Biochemist: A phenylalanine on a loop stands out at this site on the Drosophila melanogaster UPF0598 protein CG30010. The binder is a nanobody, numbered sequentially rather than by an antibody scheme.

The target is: MLFLDDAKMKNFTSCFKEKDFLKFFFNRLRLNKTSRYESEFPYISLCGRERNFIRCDDTPVVFTEQLRKDDTEVLSYAHAGQVLTLPYEPHKLYMDPRNGRVYHPAAPQVGGIGLVRSKLAIELSQHFEFLAGEASPTHFQWNGERLELQNEWVNNTQRFPMNEDCK

The starting nanobody is: QGQLVESGGGLVQPGGSLRLSCADAGDISTYAQMAWYRQAPGKERELVARIFEYLPPIYADFVKGRFTISRDNAKSTLYLQMNSLKPEDTAMYYCARWTRGPTAEVYWGQGTRVTVSA

Computed backbone of the complex, before any changes:
Amino acid sequence: MLFLDDAKMKNFTSCFKEKDFLKFFFNRLRLNKTSRYESEFPYISLCGRERNFIRCDDTPVVFTEQLRKDDTEVLSYAHAGQVLTLPYEPHKLYMDPRNGRVYHPAAPQVGGIGLVRSKLAIELSQHFEFLAGEASPTHFQWNGERLELQNEWVNNTQRFPMNEDCK
Amino acid sequence: QGQLVESGGGLVQPGGSLRLSCADAGDISTYAQMAWYRQAPGKERELVARIFEYLPPIYADFVKGRFTISRDNAKSTLYLQMNSLKPEDTAMYYCARWTRGPTAEVYWGQGTRVTVSA
Repeated sequence: MLFLDDAKMKNFTSCFKEKDFLKFFFNRLRLNKTSRYESEFPYISLCGRERNFIRCDDTPVVFTEQLRKDDTEVLSYAHAGQVLTLPYEPHKLYMDPRNGRVYHPAAPQVGGIGLVRSKLAIELSQHFEFLAGEASPTHFQWNGERLELQNEWVNNTQRFPMNEDCK
Repeated sequence: QGQLVESGGGLVQPGGSLRLSCADAGDISTYAQMAWYRQAPGKERELVARIFEYLPPIYADFVKGRFTISRDNAKSTLYLQMNSLKPEDTAMYYCARWTRGPTAEVYWGQGTRVTVSA
């Protein structure tokens, strides 16, 4: 869920339900490097002369659905169907050992990481494999293959969760 | 640090049930993950079930719906309800927990023995 100047994104998206607007919004979304309100609003989205200061519970990109596009699998975000998608990279699924939340790579300009929403994360987590003693999954079962998870990409990402106690 | 103490093991006939408990003197709500593992003689320790804060529990394939993991934060206790027990379930059962933080550390209990035989 995204907040626009302390307003819930829910009202924003419910009122407009326009995928072209969501595409415009996310294409202009960036890390807040303006030196203004960075602690409260880690992101901005530019709209004409205005700067929309953005905060969210965890990441602004939230993957909501797994779709098939042509001959490839993609993750859709922001409930936008085919309009907002990124290539699905199952070997880069990352479960945070602190809270069990599941993440996937997203665009670098918004921190490089997106949350997999609970409903999708539940479906995907059934395929995680944990070797003994490991806090994080080590393998992922995908299309009959046993993939080794590669989570080094997480080290080059930025997140600004509102509550580090796993809200 | 708290100490994990398993109980509830014992001898049971095939088809029977047992409920394992894992008590921790500390506050288990501070752990993001807890799990049950088992080890039969001469075999490697293997996952039975794992419980998370934000995901549903994960069960090993051999569980096939027979076991249920749960936790009661008020009693600081992790449970494993085991139904329809089979002789191949005979093993030492261990409780495990992981600390929160970037370097999650595993802590193991001493184990409780489950024997399934006629």

How do they meet?

Structural biologist: That residue, target Phe130, lies against Arg50, Phe52 and Ile58 of the binder's CDR2. Binder Gln33, Arg50, Trp98 and Arg100 hydrogen-bond to the backbone of two target loops, while Leu55 and Pro56 reach a helix. All structures and outcomes here are computed, and none is confirmed by experiment.

Biochemist: Is Leu55 to Ser a neutral edit as far as binding goes?

Structural biologist: Yes, it's predicted to be about neutral, so leucine stays. Leucine touches target Met95, Val102, Ala121 and Ser125. With the small, polar serine the nanobody shifts, and the residue instead meets target Gly100 and hydrogen-bonds to the Asn99 backbone. The new contacts may offset the lost ones.

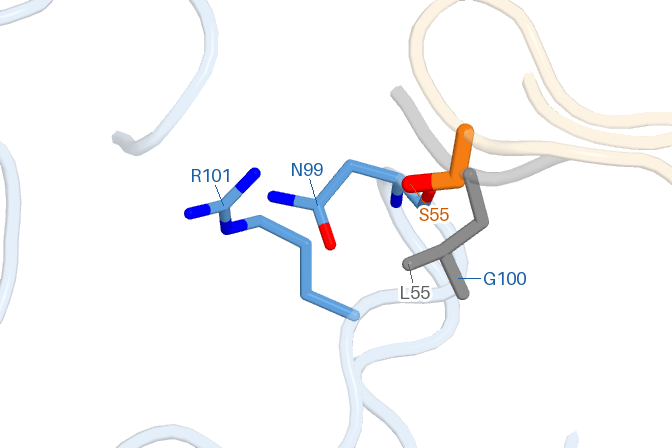
Leu55 to Ser near target Asn99, Gly100 and Arg101, with the old binder laid onto the new pose, the old side chain gray, the new one orange and target residues blue. Only one of the repeated predictions is pictured each time, with dashes for its possible hydrogen bonds; the discussion ignores those that don't recur across predictions.

Biochemist: Does Gln33 to Glu raise, lower or preserve binding?

Structural biologist: It lowers predicted binding. This CDR1 glutamine hydrogen-bonds to the backbone of target Pro97 and Ala135, bridging the two loops, and with glutamate no reliable complex emerges. Glutamate has a similar shape but trades the amide's hydrogen-bond donor for a negative charge, probably a poor match for backbone carbonyls.

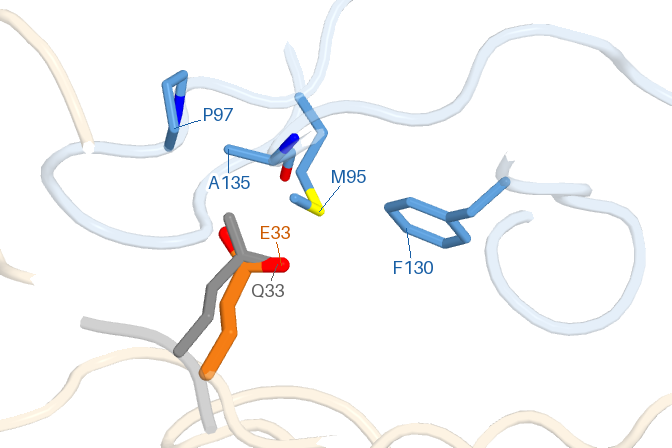
Gln33 to Glu beside target Met95, Pro97, Phe130 and Ala135.

Biochemist: So if I change Gln33 to Met, does binding go down?

Structural biologist: Yes, it's predicted to drop, again without a dependable pose. Methionine is uncharged but cannot replace those hydrogen bonds either, which suggests that the amide itself matters. Gln33 stays.

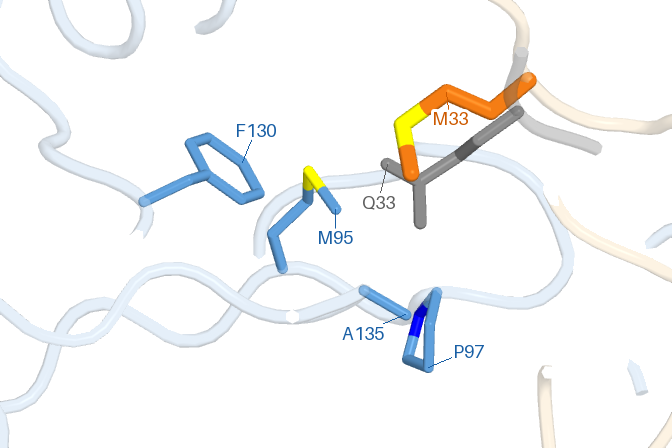
Gln33 to Met beside target Met95, Pro97, Phe130 and Ala135.

Biochemist: How does Arg100 to Glu stack up against the best design so far?

Structural biologist: Roughly level in predicted binding, so it isn't adopted. This CDR3 arginine hydrogen-bonds to the backbone of target Arg98, whereas glutamate only grazes target Cys166. Neither that bond nor the positive charge seems essential.

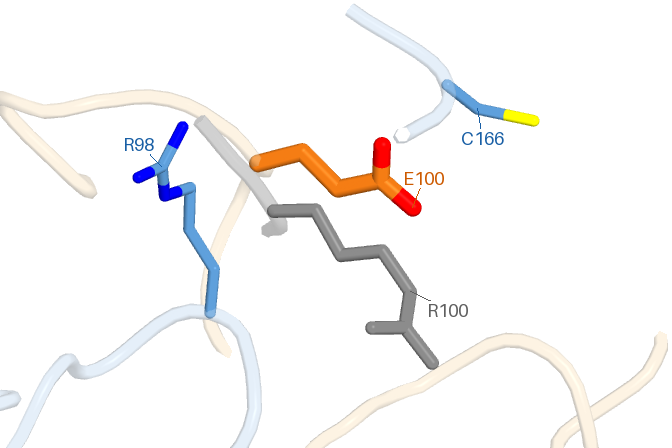
Arg100 to Glu with target Arg98 and Cys166.

Biochemist: Would you expect Tyr54 to Trp to loosen the binder's hold?

Structural biologist: No, the modelled hold is about the same, and tyrosine stays. Both rings rest against target Asn99 and Arg101 from CDR2. Tryptophan also reaches target Cys166 and hydrogen-bonds to the Asn99 backbone, so the larger ring fits without evident benefit.

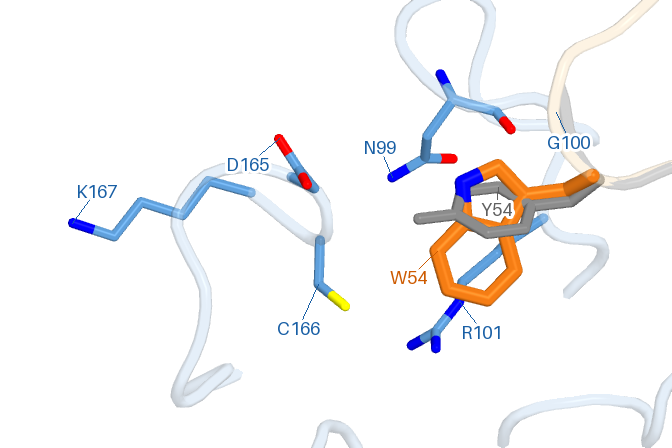
Tyr54 to Trp among target residues including Asn99, Arg101 and Cys166.

Biochemist: Is Glu53 to Pro neutral?

Structural biologist: No, it's predicted to be detrimental. Glu53 only brushes target Arg98 and Asn99, yet proline leaves the nanobody without a convincing placement. Such light contacts hardly explain that. Proline restricts the backbone and removes its amide hydrogen, so it may distort CDR2.

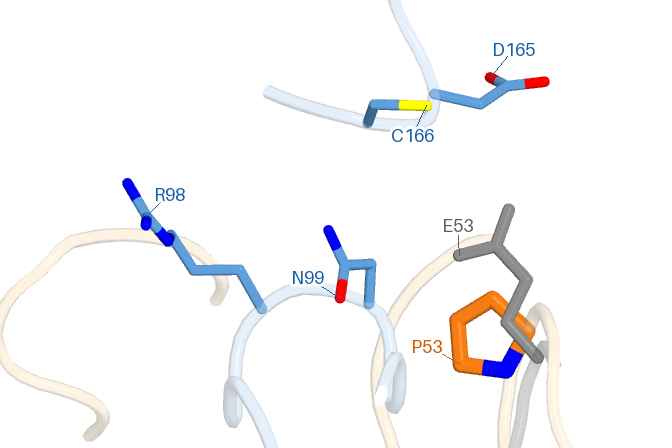
Glu53 to Pro near target Arg98, Asn99, Asp165 and Cys166.

Biochemist: Do Ala32 to Asp and Leu55 to Gln together raise, lower or preserve binding?

Structural biologist: They lower it in the prediction, leaving the starting nanobody as the best design so far. Ala32 in CDR1 sits at the fringe of target Pro97, Arg98 and Asn99, and Leu55 covers a largely nonpolar patch. With both replaced, the pose is uncertain. Either the added charge or the polar amide could be responsible, though the tolerance for serine at 55 cautions against blaming the loss of leucine alone.

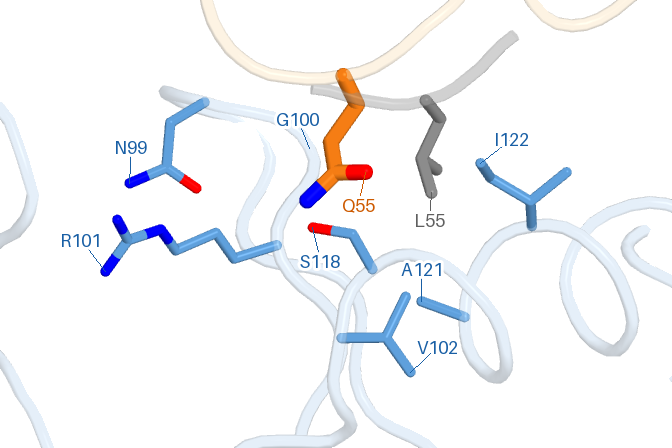
Leu55 to Gln among target residues including Val102, Ala121 and Ile122.

Biochemist: If I change Thr30 to Ser, does binding go down?

Structural biologist: No, predicted binding holds steady, and the edit isn't kept. Neither residue makes lasting contact with the target from this part of CDR1, so the missing methyl group probably matters little.

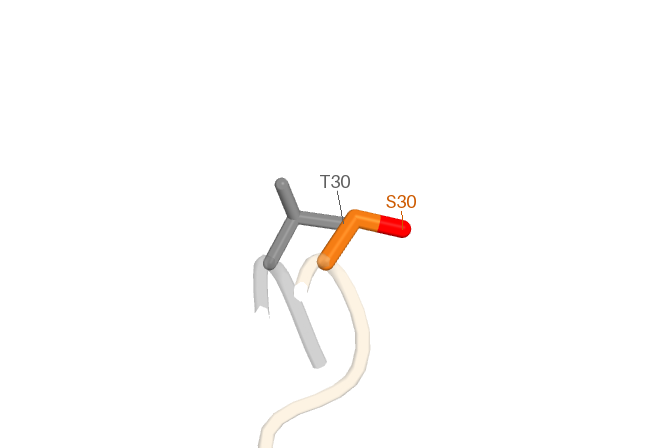
Thr30 to Ser, with no target residue close enough to draw.

Biochemist: How does Thr99 to Gly compare with the best design so far?

Structural biologist: It comes out ahead in predicted binding and is carried forward. Neither residue steadily touches the target, so contacts don't explain the gain. Glycine allows backbone angles that threonine disfavors, which might help CDR3 settle around the binder's neighboring Trp98.

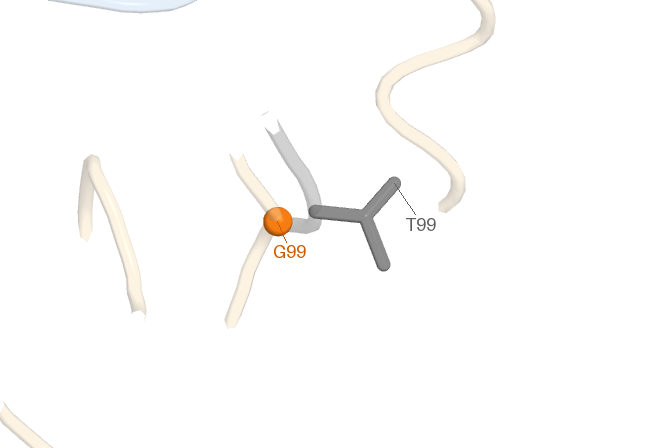
Thr99 to Gly, with no target residue near enough to show.

Biochemist: Would you expect Pro56 to Leu to loosen the hold?

Structural biologist: No, it's expected to tighten it, and Leu56 joins Gly99 in the best design so far. Both proline and leucine lie against target Ile122 on the helix, but now binder Leu55 touches Ile122 too. A longer hydrophobic side chain on a freer backbone may let CDR2 fit around that isoleucine more closely.

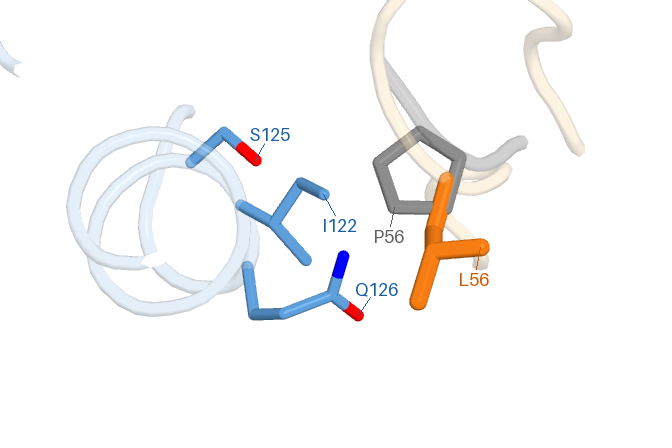
Pro56 to Leu beside target Ile122, Ser125 and Gln126.

Biochemist: Is Leu56 to Pro, combined with Thr103 to Pro, neutral?

Structural biologist: No, the pair is predicted to be detrimental and is set aside. Pro56 still touches target Ile122, but binder Leu55 loses that contact. Position 103 in CDR3 has no stable contact before or after. Undoing the previous gain could account for the drop, so Pro103's own effect is unclear.

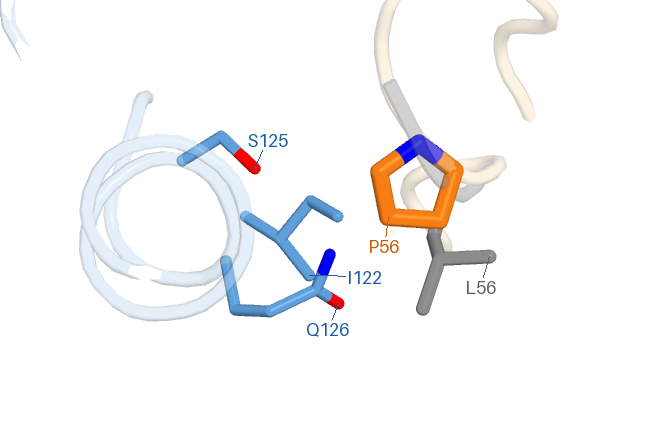
Leu56 to Pro beside target Ile122, Ser125 and Gln126.

Biochemist: Tell me whether Phe52 to Val with Pro102 to Glu raises, lowers or preserves binding.

Structural biologist: The pair raises predicted binding, and both edits are kept. Phe52 touches target Met95 and Phe130, while valine retains only Met95. Binder Tyr54 gains a backbone-to-backbone hydrogen bond with target Asn99, perhaps because the smaller residue lets CDR2 approach. Position 102 has no persistent contact either way, but removing its proline could reshape CDR3, so neither edit can take the credit alone.

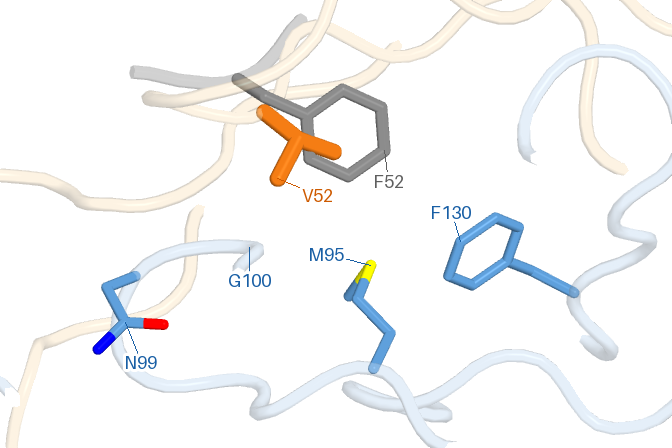
Phe52 to Val near target Met95, Asn99, Gly100 and Phe130.

Biochemist: So if I change Trp98 to Asn, does binding go down?

Structural biologist: Yes, computed binding drops. This CDR3 tryptophan lies along target Gly133, Glu134 and Ala135 and hydrogen-bonds to the Gly133 backbone. Asparagine bonds to the backbone of target Pro97 instead, and binder Tyr37 and Arg50 lose their bonds to target Leu131 and Glu134. A small amide probably cannot cover that loop as a broad ring does.

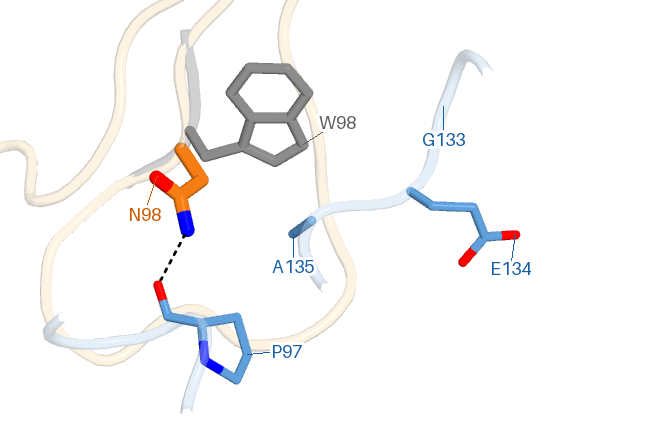
Trp98 to Asn with target Pro97, Gly133, Glu134 and Ala135.

Biochemist: How does Trp98 to Arg stack up against the best design so far?

Structural biologist: Far behind it in predicted binding, so tryptophan stays. The arginine hydrogen-bonds to the backbone of target Pro97 and Lys167 and touches the target's Pro97, Arg98 and Ala135, but gives up Gly133 and Glu134. Both replacements leave that stretch, which suggests that new polar contacts elsewhere don't make up for uncovering it.

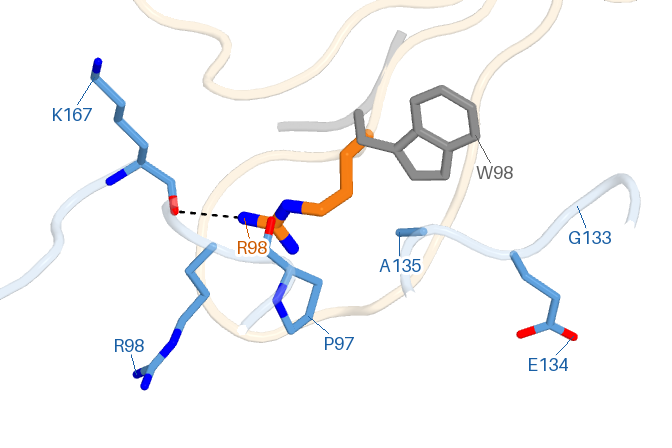
Binder Trp98 to Arg with target Pro97, Arg98, Gly133, Glu134, Ala135 and Lys167.

Biochemist: Would you expect Arg100 to Gln to loosen the hold?

Structural biologist: No, the predicted hold is essentially unchanged, and arginine stays. Glutamine loses the backbone hydrogen bond to target Arg98 and merely skims that residue. As with glutamate, the bond appears dispensable.

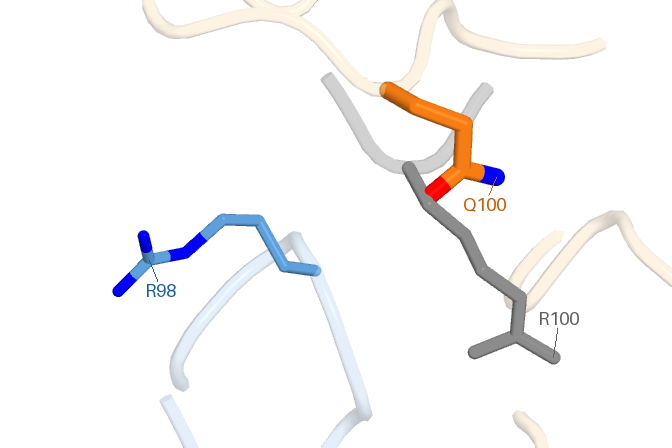
Arg100 to Gln beside target Arg98.

Biochemist: Which design is best overall?

Structural biologist: The one carrying Phe52 to Val, Pro56 to Leu, Thr99 to Gly and Pro102 to Glu. It is predicted to bind far better than the start, with a confidently modelled interface.

Its sequence is: QGQLVESGGGLVQPGGSLRLSCADAGDISTYAQMAWYRQAPGKERELVARIVEYLLPIYADFVKGRFTISRDNAKSTLYLQMNSLKPEDTAMYYCARWGRGETAEVYWGQGTRVTVSA

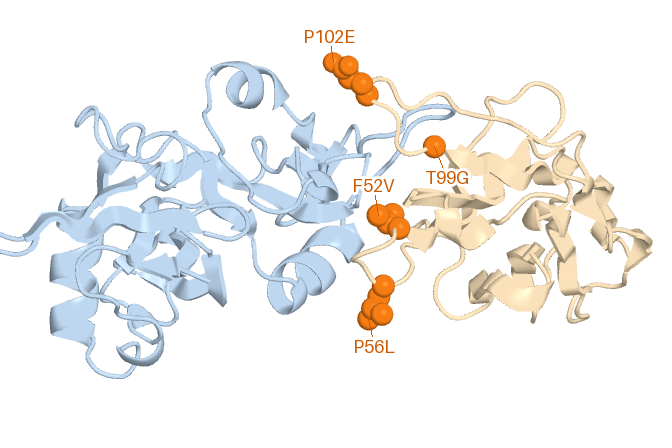
The whole final complex, with the target pale blue, the binder pale orange and side chains that differ from the start as orange spheres.

Biochemist: What does this target want from a binder?

Structural biologist: The predictions favor a binder that grips the target's loop backbones and covers the nonpolar side chains nearby. That means a glutamine amide at 33 bridging target Pro97 and Ala135, and a broad tryptophan ring at 98 along target Gly133 to Ala135. Leucine is preferred to proline at 56, against target Ile122. Glycine is favored at 99, as is Val52 paired with Glu102. Binder Leu47, Arg50 and Ile58 surround target Phe130, and Tyr37 meets target Leu131 and Ala132, though no edit tests those positions.

Binder positions 30, 54 and 100 tolerate the substitutions tried, and 55 accepts serine in the starting design. The predictions argue against proline at 53, against Asp32 combined with Gln55, and against giving up the amide at 33 or the ring at 98.